Engineer: The target is a metallopeptidase domain-containing protein from unclassified Candidatus Bathyarchaeota.

Target sequence: MDRTRGFNDIFLLVKKAVYNSLGRRRVGLMLGLSDLPSNVAAYYTPGVIILNRKVLDKLRREVKDQRLFNSYLFHILLHEYLHSLGYDEGYAGELCYMVCRENLGDEHPATMMARYGISTVIPSLKNVEESLEEMTEPTLGKVELVKNFDSENVTYLA

Starting minibinder sequence: MEGYTPQEKKEKEFNDFLWEFFELSDEEQKEILDEIVKKKGGKPNLLWLFEHRKDNMEVLERVKARR

In silico complex, binder last:
């Protein structure tokens, strides 16, 4: 349950940042964890953000810096949230960088990931991309749905 | 457009289905998917489940009723 609260806290910060920069928001998203190809961080389907458990598990094993882990989550959830608002992959990436820069600054690890790629900031995630293109959606595997996602509790991003 | 929209209603229907579907056994999940794939075709990824959410929910209810 503590991990669930961490996802939700970061996601509320993502929603706040997008509203601040773009004036847009939505509700009713679900979060799930699933095993995807190891080169993919996440993907979006209508109403559902899926995070790659393989990448999260690798990150937890190999990175001890909680700020870096939270920055990864912010960046990935932001990217998928933009898809949920209707932006395609090319424009979502551009907006992801702009939103990160405006709300976190040029030197924040999430901003660096959005501009230069995840592996530039976290080399152990080599060749990991933010999202799937629609043409390569993975075969349905086991999905762990995250309870209490999109709750009202808010924690500052440190 | 952040209020209650037709798309958000579809997403809620899908969310309700997913909460029940992923609590079922692997065998029950396969049974549901196989029935609708046989009728509608396609590959049962998550987008496919969204597109066929009503049909899949109907089969799910029948599978649960056999318990």

Analyst: All structures and outcomes here are computed, so each verdict reflects a predicted interface rather than a laboratory measurement.

Engineer: The first trial is L46I, in the binder's third helix. What happens?

Analyst: Predicted affinity decreases. Leu46 rests against the target's Tyr43, Thr45, Ile50 and Leu140, while the variant cannot be placed reliably. Isoleucine is just as hydrophobic but branches closer to the backbone, so shape probably matters in this patch.

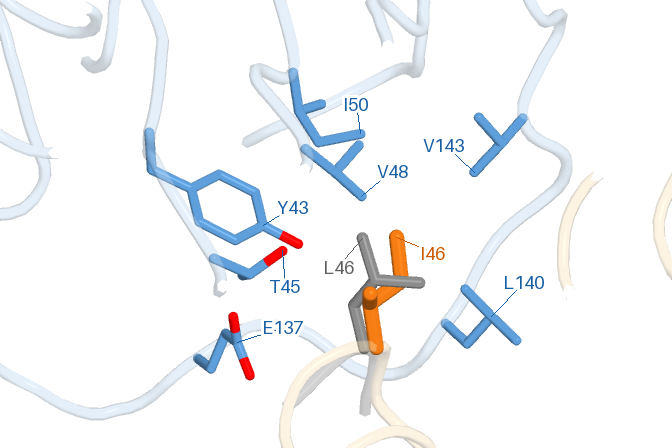
L46I, with the old side chain in gray, the new one in orange, and target residues including Tyr43, Thr45, Ile50 and Leu140 in blue. Here and below, any dashes link polar atoms that lie close in one sampled model; the description keeps to bonds found in a majority of the models.

Engineer: What about L46G at the same position?

Analyst: That edit is expected to hurt. Glycine has no side chain to cover the target surface around Tyr43 and Ile50, and no dependable binding arrangement emerges. Lost packing is a likely cause, and glycine's flexibility may also loosen the helix.

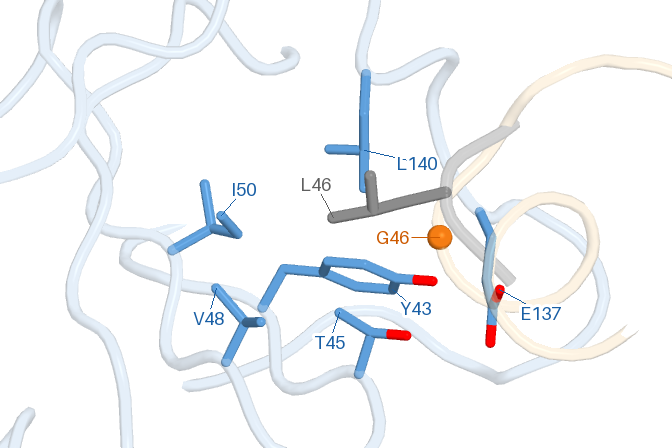
L46G beside target residues Tyr43, Thr45, Ile50 and Leu140.

Engineer: How does E11V fare, in the first helix?

Analyst: The modelled interaction gets weaker. The binder's Glu11 forms a salt bridge with target Arg26 and lies against the target loop at Pro46 and Gly47. The variant's contacts are uncertain, but valine is short and uncharged and cannot make that bridge, which may explain the loss.

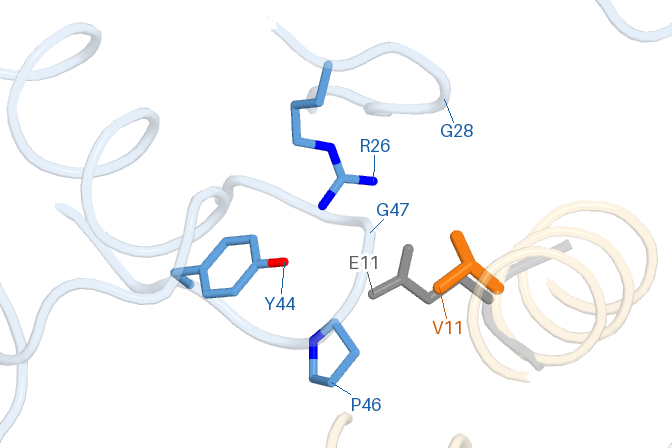
E11V near target residues Arg26, Pro46 and Gly47.

Engineer: And L47I/F50A, both in the third helix?

Analyst: Together they decrease predicted affinity. Both original side chains touch target Pro46, and Leu47 also meets target Glu137. Alanine removes an aromatic ring, a good packing partner for proline, but the variant has no trustworthy placement and either edit could be responsible.

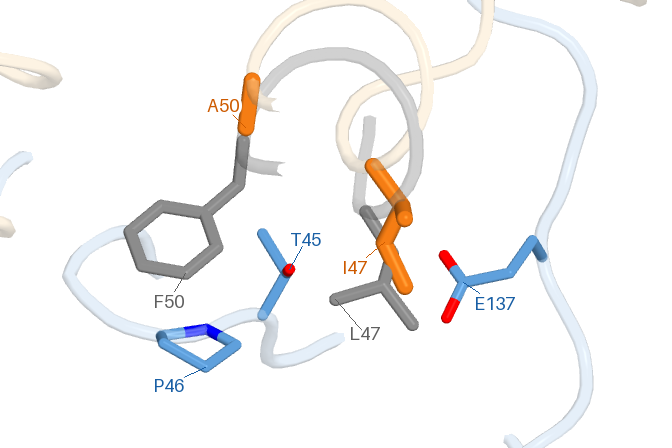
L47I/F50A with target residues Thr45, Pro46 and Glu137.

Engineer: What does L46D do?

Analyst: The modelled interaction gets much weaker. Aspartate puts a short, charged side chain where leucine meets the target's Tyr43, Ile50 and Leu140. Its own contacts are unresolved, though the cost of burying a charge among largely nonpolar neighbours is a plausible reason.

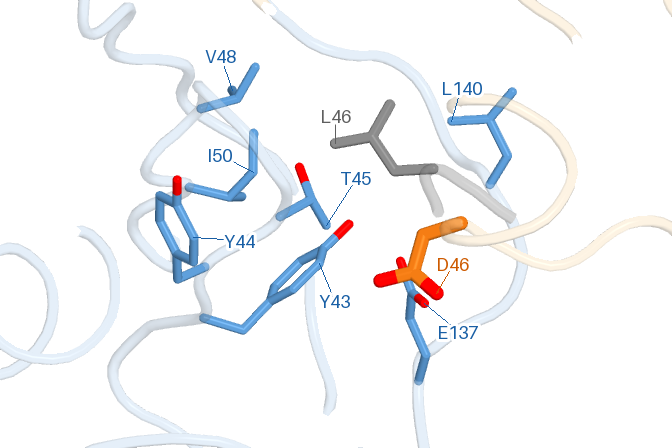
L46D laid onto the earlier design's pose, with target residues Tyr43, Thr45, Ile50 and Leu140.

Engineer: One helical turn along, what comes of L49Y?

Analyst: Predicted affinity decreases sharply. The binder's Leu49 makes a hydrophobic contact with target Leu140, and with tyrosine the complex becomes uncertain. A larger ring with a polar hydroxyl may fit poorly there, or may disturb the binder's own packing.

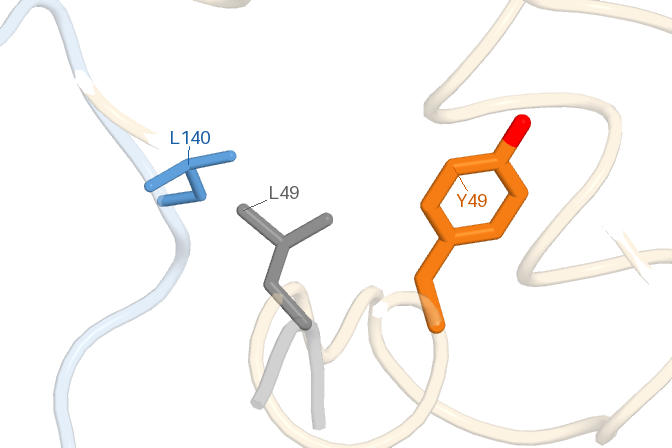
L49Y superimposed on the earlier design's pose, next to target Leu140.

Engineer: Back in the first helix, what does N15Q do?

Analyst: The modelled interaction gets much stronger, and this variant becomes the parent sequence. Asn15 hydrogen bonds to the backbone of target Gly28 and leans on target Met30. Gln15 keeps those contacts and also bonds to the backbone of target Gly47. Glutamine carries the same amide on a chain longer by one methylene, which seems to give it the reach to link these target loops.

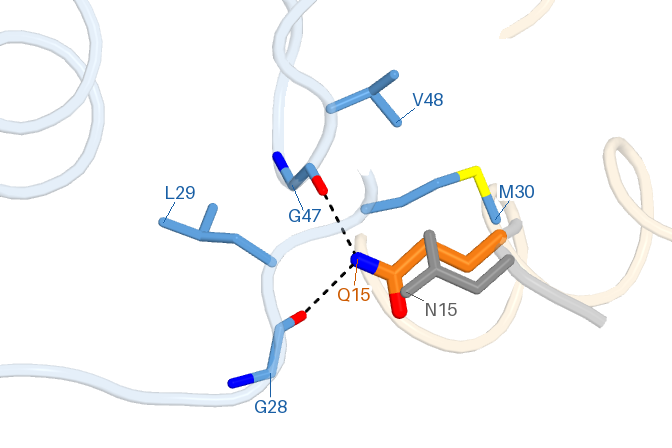
N15Q among target residues Gly28, Met30 and Gly47.

Engineer: With Gln15 in place, how does L49E compare?

Analyst: It is expected to hurt a great deal. Leucine's nonpolar contact with target Leu140 gives way to a complex with no reliable geometry. A carboxylate is presumably a poor partner for that hydrocarbon side chain.

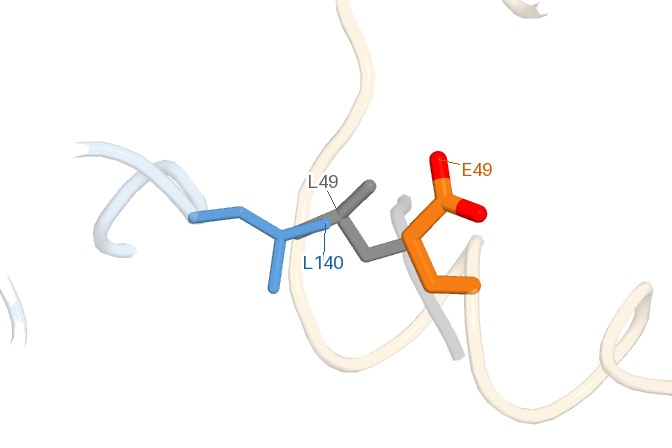
L49E alongside target Leu140.

Engineer: What is the result of Q15E/L49F?

Analyst: A large decrease in predicted affinity. The parent's Gln15 bonds to the target backbone and its Leu49 touches target Leu140, whereas the variant's contacts cannot be assigned. Charged glutamate cannot donate hydrogen bonds as glutamine does, and phenylalanine is bulkier than leucine. Either could matter, and this trial does not separate them.

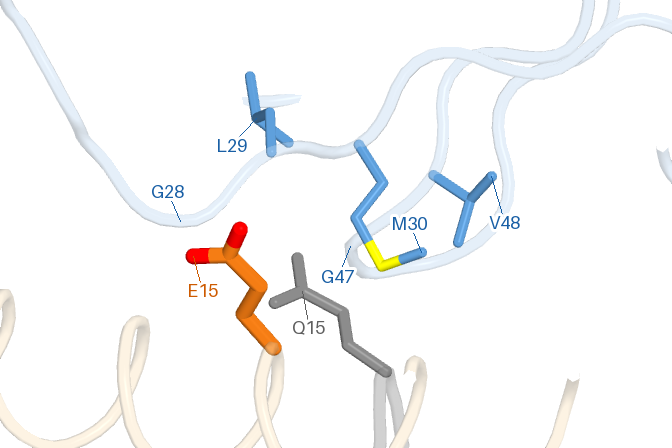
Q15E with target residues Gly28, Met30 and Gly47.

Engineer: K43I sits in the loop before the third helix. What is its effect?

Analyst: The modelled interaction gets far weaker. The binder's Lys43 only grazes target Pro138, and the isoleucine variant has no convincing placement. Such a marginal contact does not explain so large a loss.

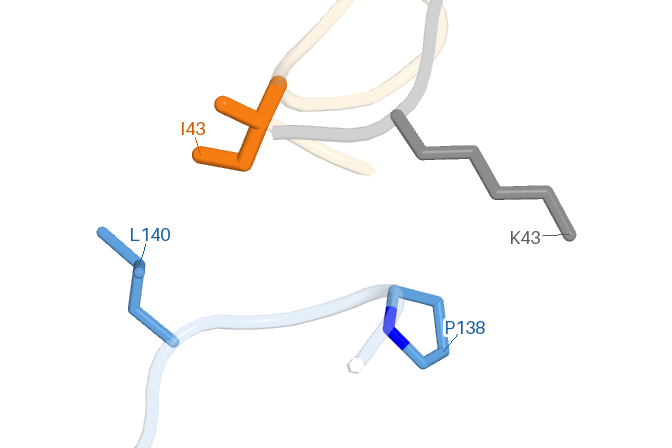
K43I overlaid on the earlier design's pose, near target residues Pro138 and Leu140.

Engineer: How about F14L/F22I, along the first helix?

Analyst: This pair is expected to hurt badly. Phe14 sits against target Val48, while Phe22 covers the target's Leu140, Val143 and Leu145. Where the replacements would sit is unclear. Both remain hydrophobic, which suggests that ring size or shape matters at one position at least, without showing which.

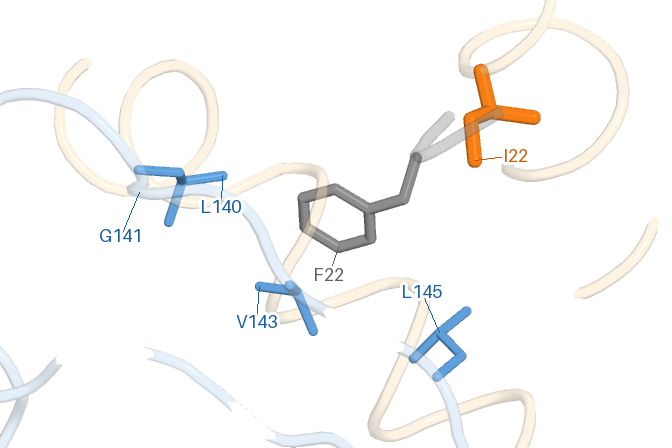
F22I laid onto the earlier design's pose, with target residues Leu140, Val143 and Leu145.

Engineer: What happens with Q15M/L49Y?

Analyst: Predicted affinity decreases steeply. Methionine lacks the amide that bonds to target Gly28 and Gly47, and tyrosine replaces the leucine beside target Leu140. The variant's arrangement is uncertain. Since L49Y alone is already very unfavorable in the starting sequence, the share due to Q15M is unknown.

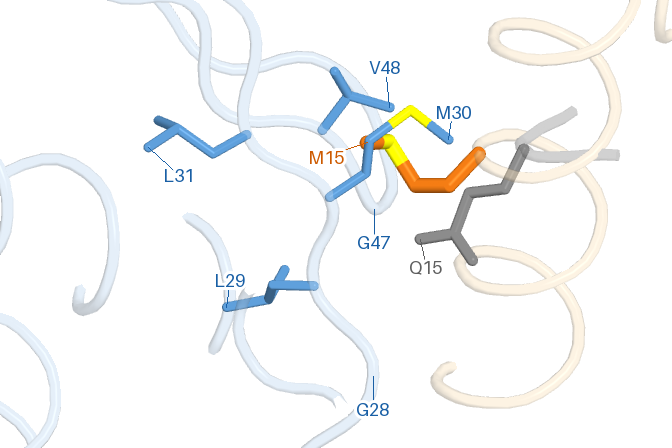
Q15M superimposed on the earlier design's pose, among target residues Gly28, Met30 and Gly47.

Engineer: And L46F, in the third helix?

Analyst: Predicted affinity increases, so Phe46 joins Gln15 in the parent sequence. Just before this edit, Leu46 touches the target's Tyr43, Ile50 and Leu140. Phenylalanine retains these and extends to target Thr45 and Val143. Its broad ring probably fills the patch more completely, a reading that also fits the losses with isoleucine, glycine and aspartate.

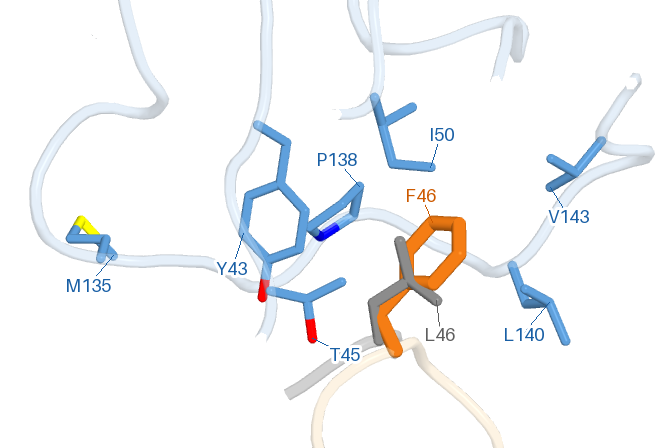
L46F amid target residues Tyr43, Thr45, Ile50, Leu140 and Val143.

Engineer: What does E11D do on that background?

Analyst: It makes the modelled interaction much weaker. Yet Asp11 keeps the salt bridge to target Arg26 and the packing against target Pro46 and Gly47, and the binder's Gln15 even gains packing against that glycine. The contacts do not account for the result, although the shorter side chain might hold the bridge in a poorer geometry.

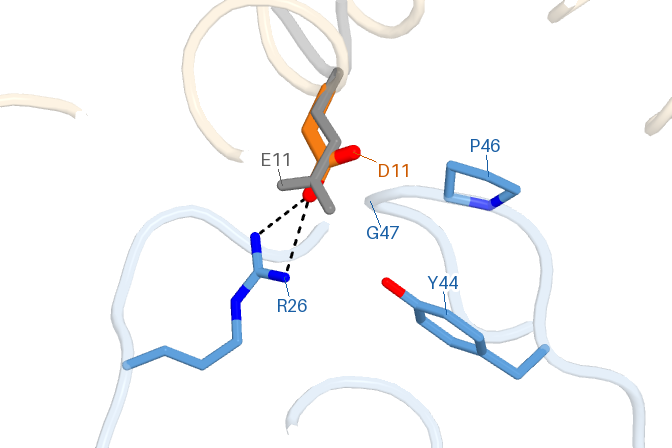
E11D beside target residues Arg26, Pro46 and Gly47.

Engineer: How does M1S/F50I turn out?

Analyst: The combination is expected to hurt considerably. At the binder's N-terminus, Met1 touches target Tyr156, whereas serine finds no lasting partner. Ile50 still meets target Pro46, as Phe50 does. The lost terminal contact, the missing ring or both could be the cause.

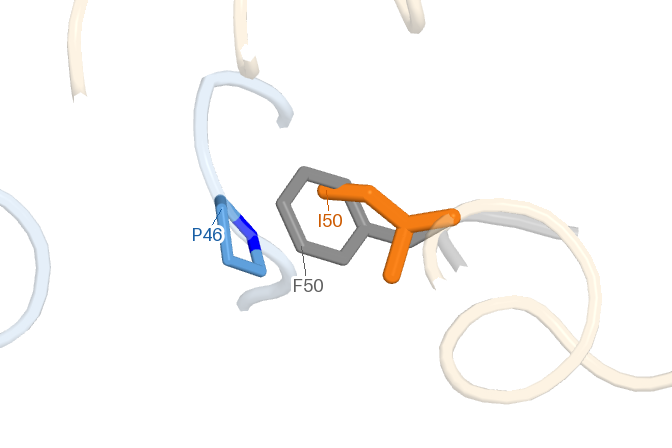
F50I next to target Pro46.

Engineer: What about L47K/N56L, both in the third helix?

Analyst: The modelled interaction gets stronger, and both edits enter the parent sequence. Leu47 lies against target Glu137, while Lys47 merely brushes target Tyr43. Binder position 56 has no consistent target contact before or after. These contacts leave the gain unexplained. Lysine might suit the nearby acidic surface, though no salt bridge appears, and leucine generally favors helices more than asparagine does, but neither edit can be credited alone.

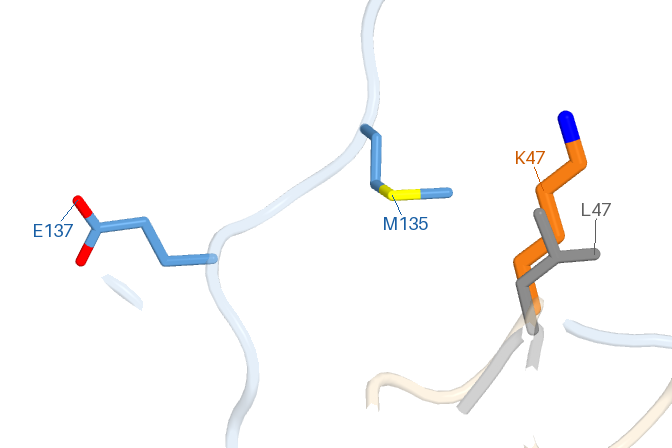
L47K with target residues Met135 and Glu137.

Engineer: What follows from L18H/N45H, in the first helix and the loop before the third?

Analyst: Predicted affinity decreases greatly. Leu18 only skims the target's Met30, Val48 and Leu145, while His18 presses against the latter two. His45, like Asn45, makes only glancing contact with target Pro138 and Leu140. Elsewhere, the binder's Phe14 trades target Val48 for Pro46, and its Gln15 gains packing against target Gly47. A polar ring at position 18 may be costly on this hydrophobic surface and may displace Phe14, though N45H could contribute too.

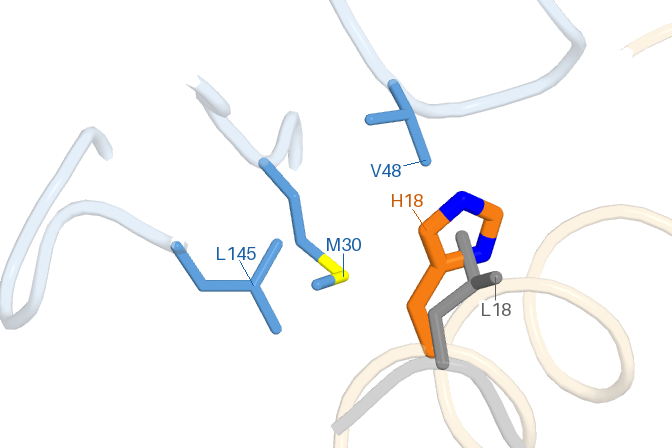
L18H near target residues Met30, Val48 and Leu145.

Engineer: Which design comes out best overall?

Analyst: The one carrying N15Q/L46F/L47K/N56L. Its modelled interaction is much stronger than that of the starting design, and its interface is predicted with confidence.

Final sequence: MEGYTPQEKKEKEFQDFLWEFFELSDEEQKEILDEIVKKKGGKPNFKWLFEHRKDLMEVLERVKARR

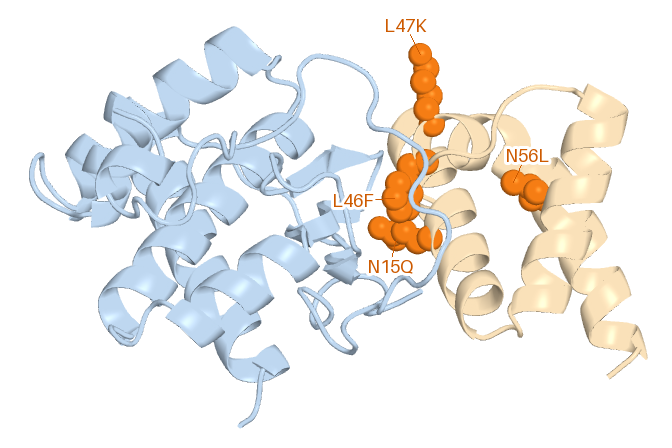
The whole final complex, with the target in pale blue, the binder in pale orange and the side chains changed by N15Q/L46F/L47K/N56L as orange spheres.

Engineer: So what does this target want from a binder?

Analyst: The predictions favor polar side chains with sufficient reach beside a broad hydrophobic face. In the binder's first helix, that means glutamate at position 11 to pair with target Arg26, and glutamine at 15 to hydrogen bond with the backbone of target Gly28 and Gly47. The shorter aspartate and asparagine, respectively, do much worse. Aromatic residues supply the packing: Phe14 on target Thr45 and Val48, Trp19 on target Met30, Leu145 and Lys147, and Phe22 on target Val143. No trial isolates any of these rings, so their individual importance is uncertain.

In the third helix, the predictions favor phenylalanine at 46, against the target's Tyr43, Thr45, Ile50 and Val143, and leucine at 49, against target Leu140. Phe50 stays on target Pro46, with support only from paired edits, and the binder's Lys47 and Leu56 are likewise favored only as a pair.

Edits expected to hurt include valine or aspartate at binder position 11, isoleucine, glycine or aspartate at 46, and tyrosine or glutamate at 49. Replacing Gln15 or putting histidine at 18 looks risky, on evidence from combined edits. The predictions also favor lysine over isoleucine at binder position 43, so even a residue that hardly meets the target is not necessarily free to change.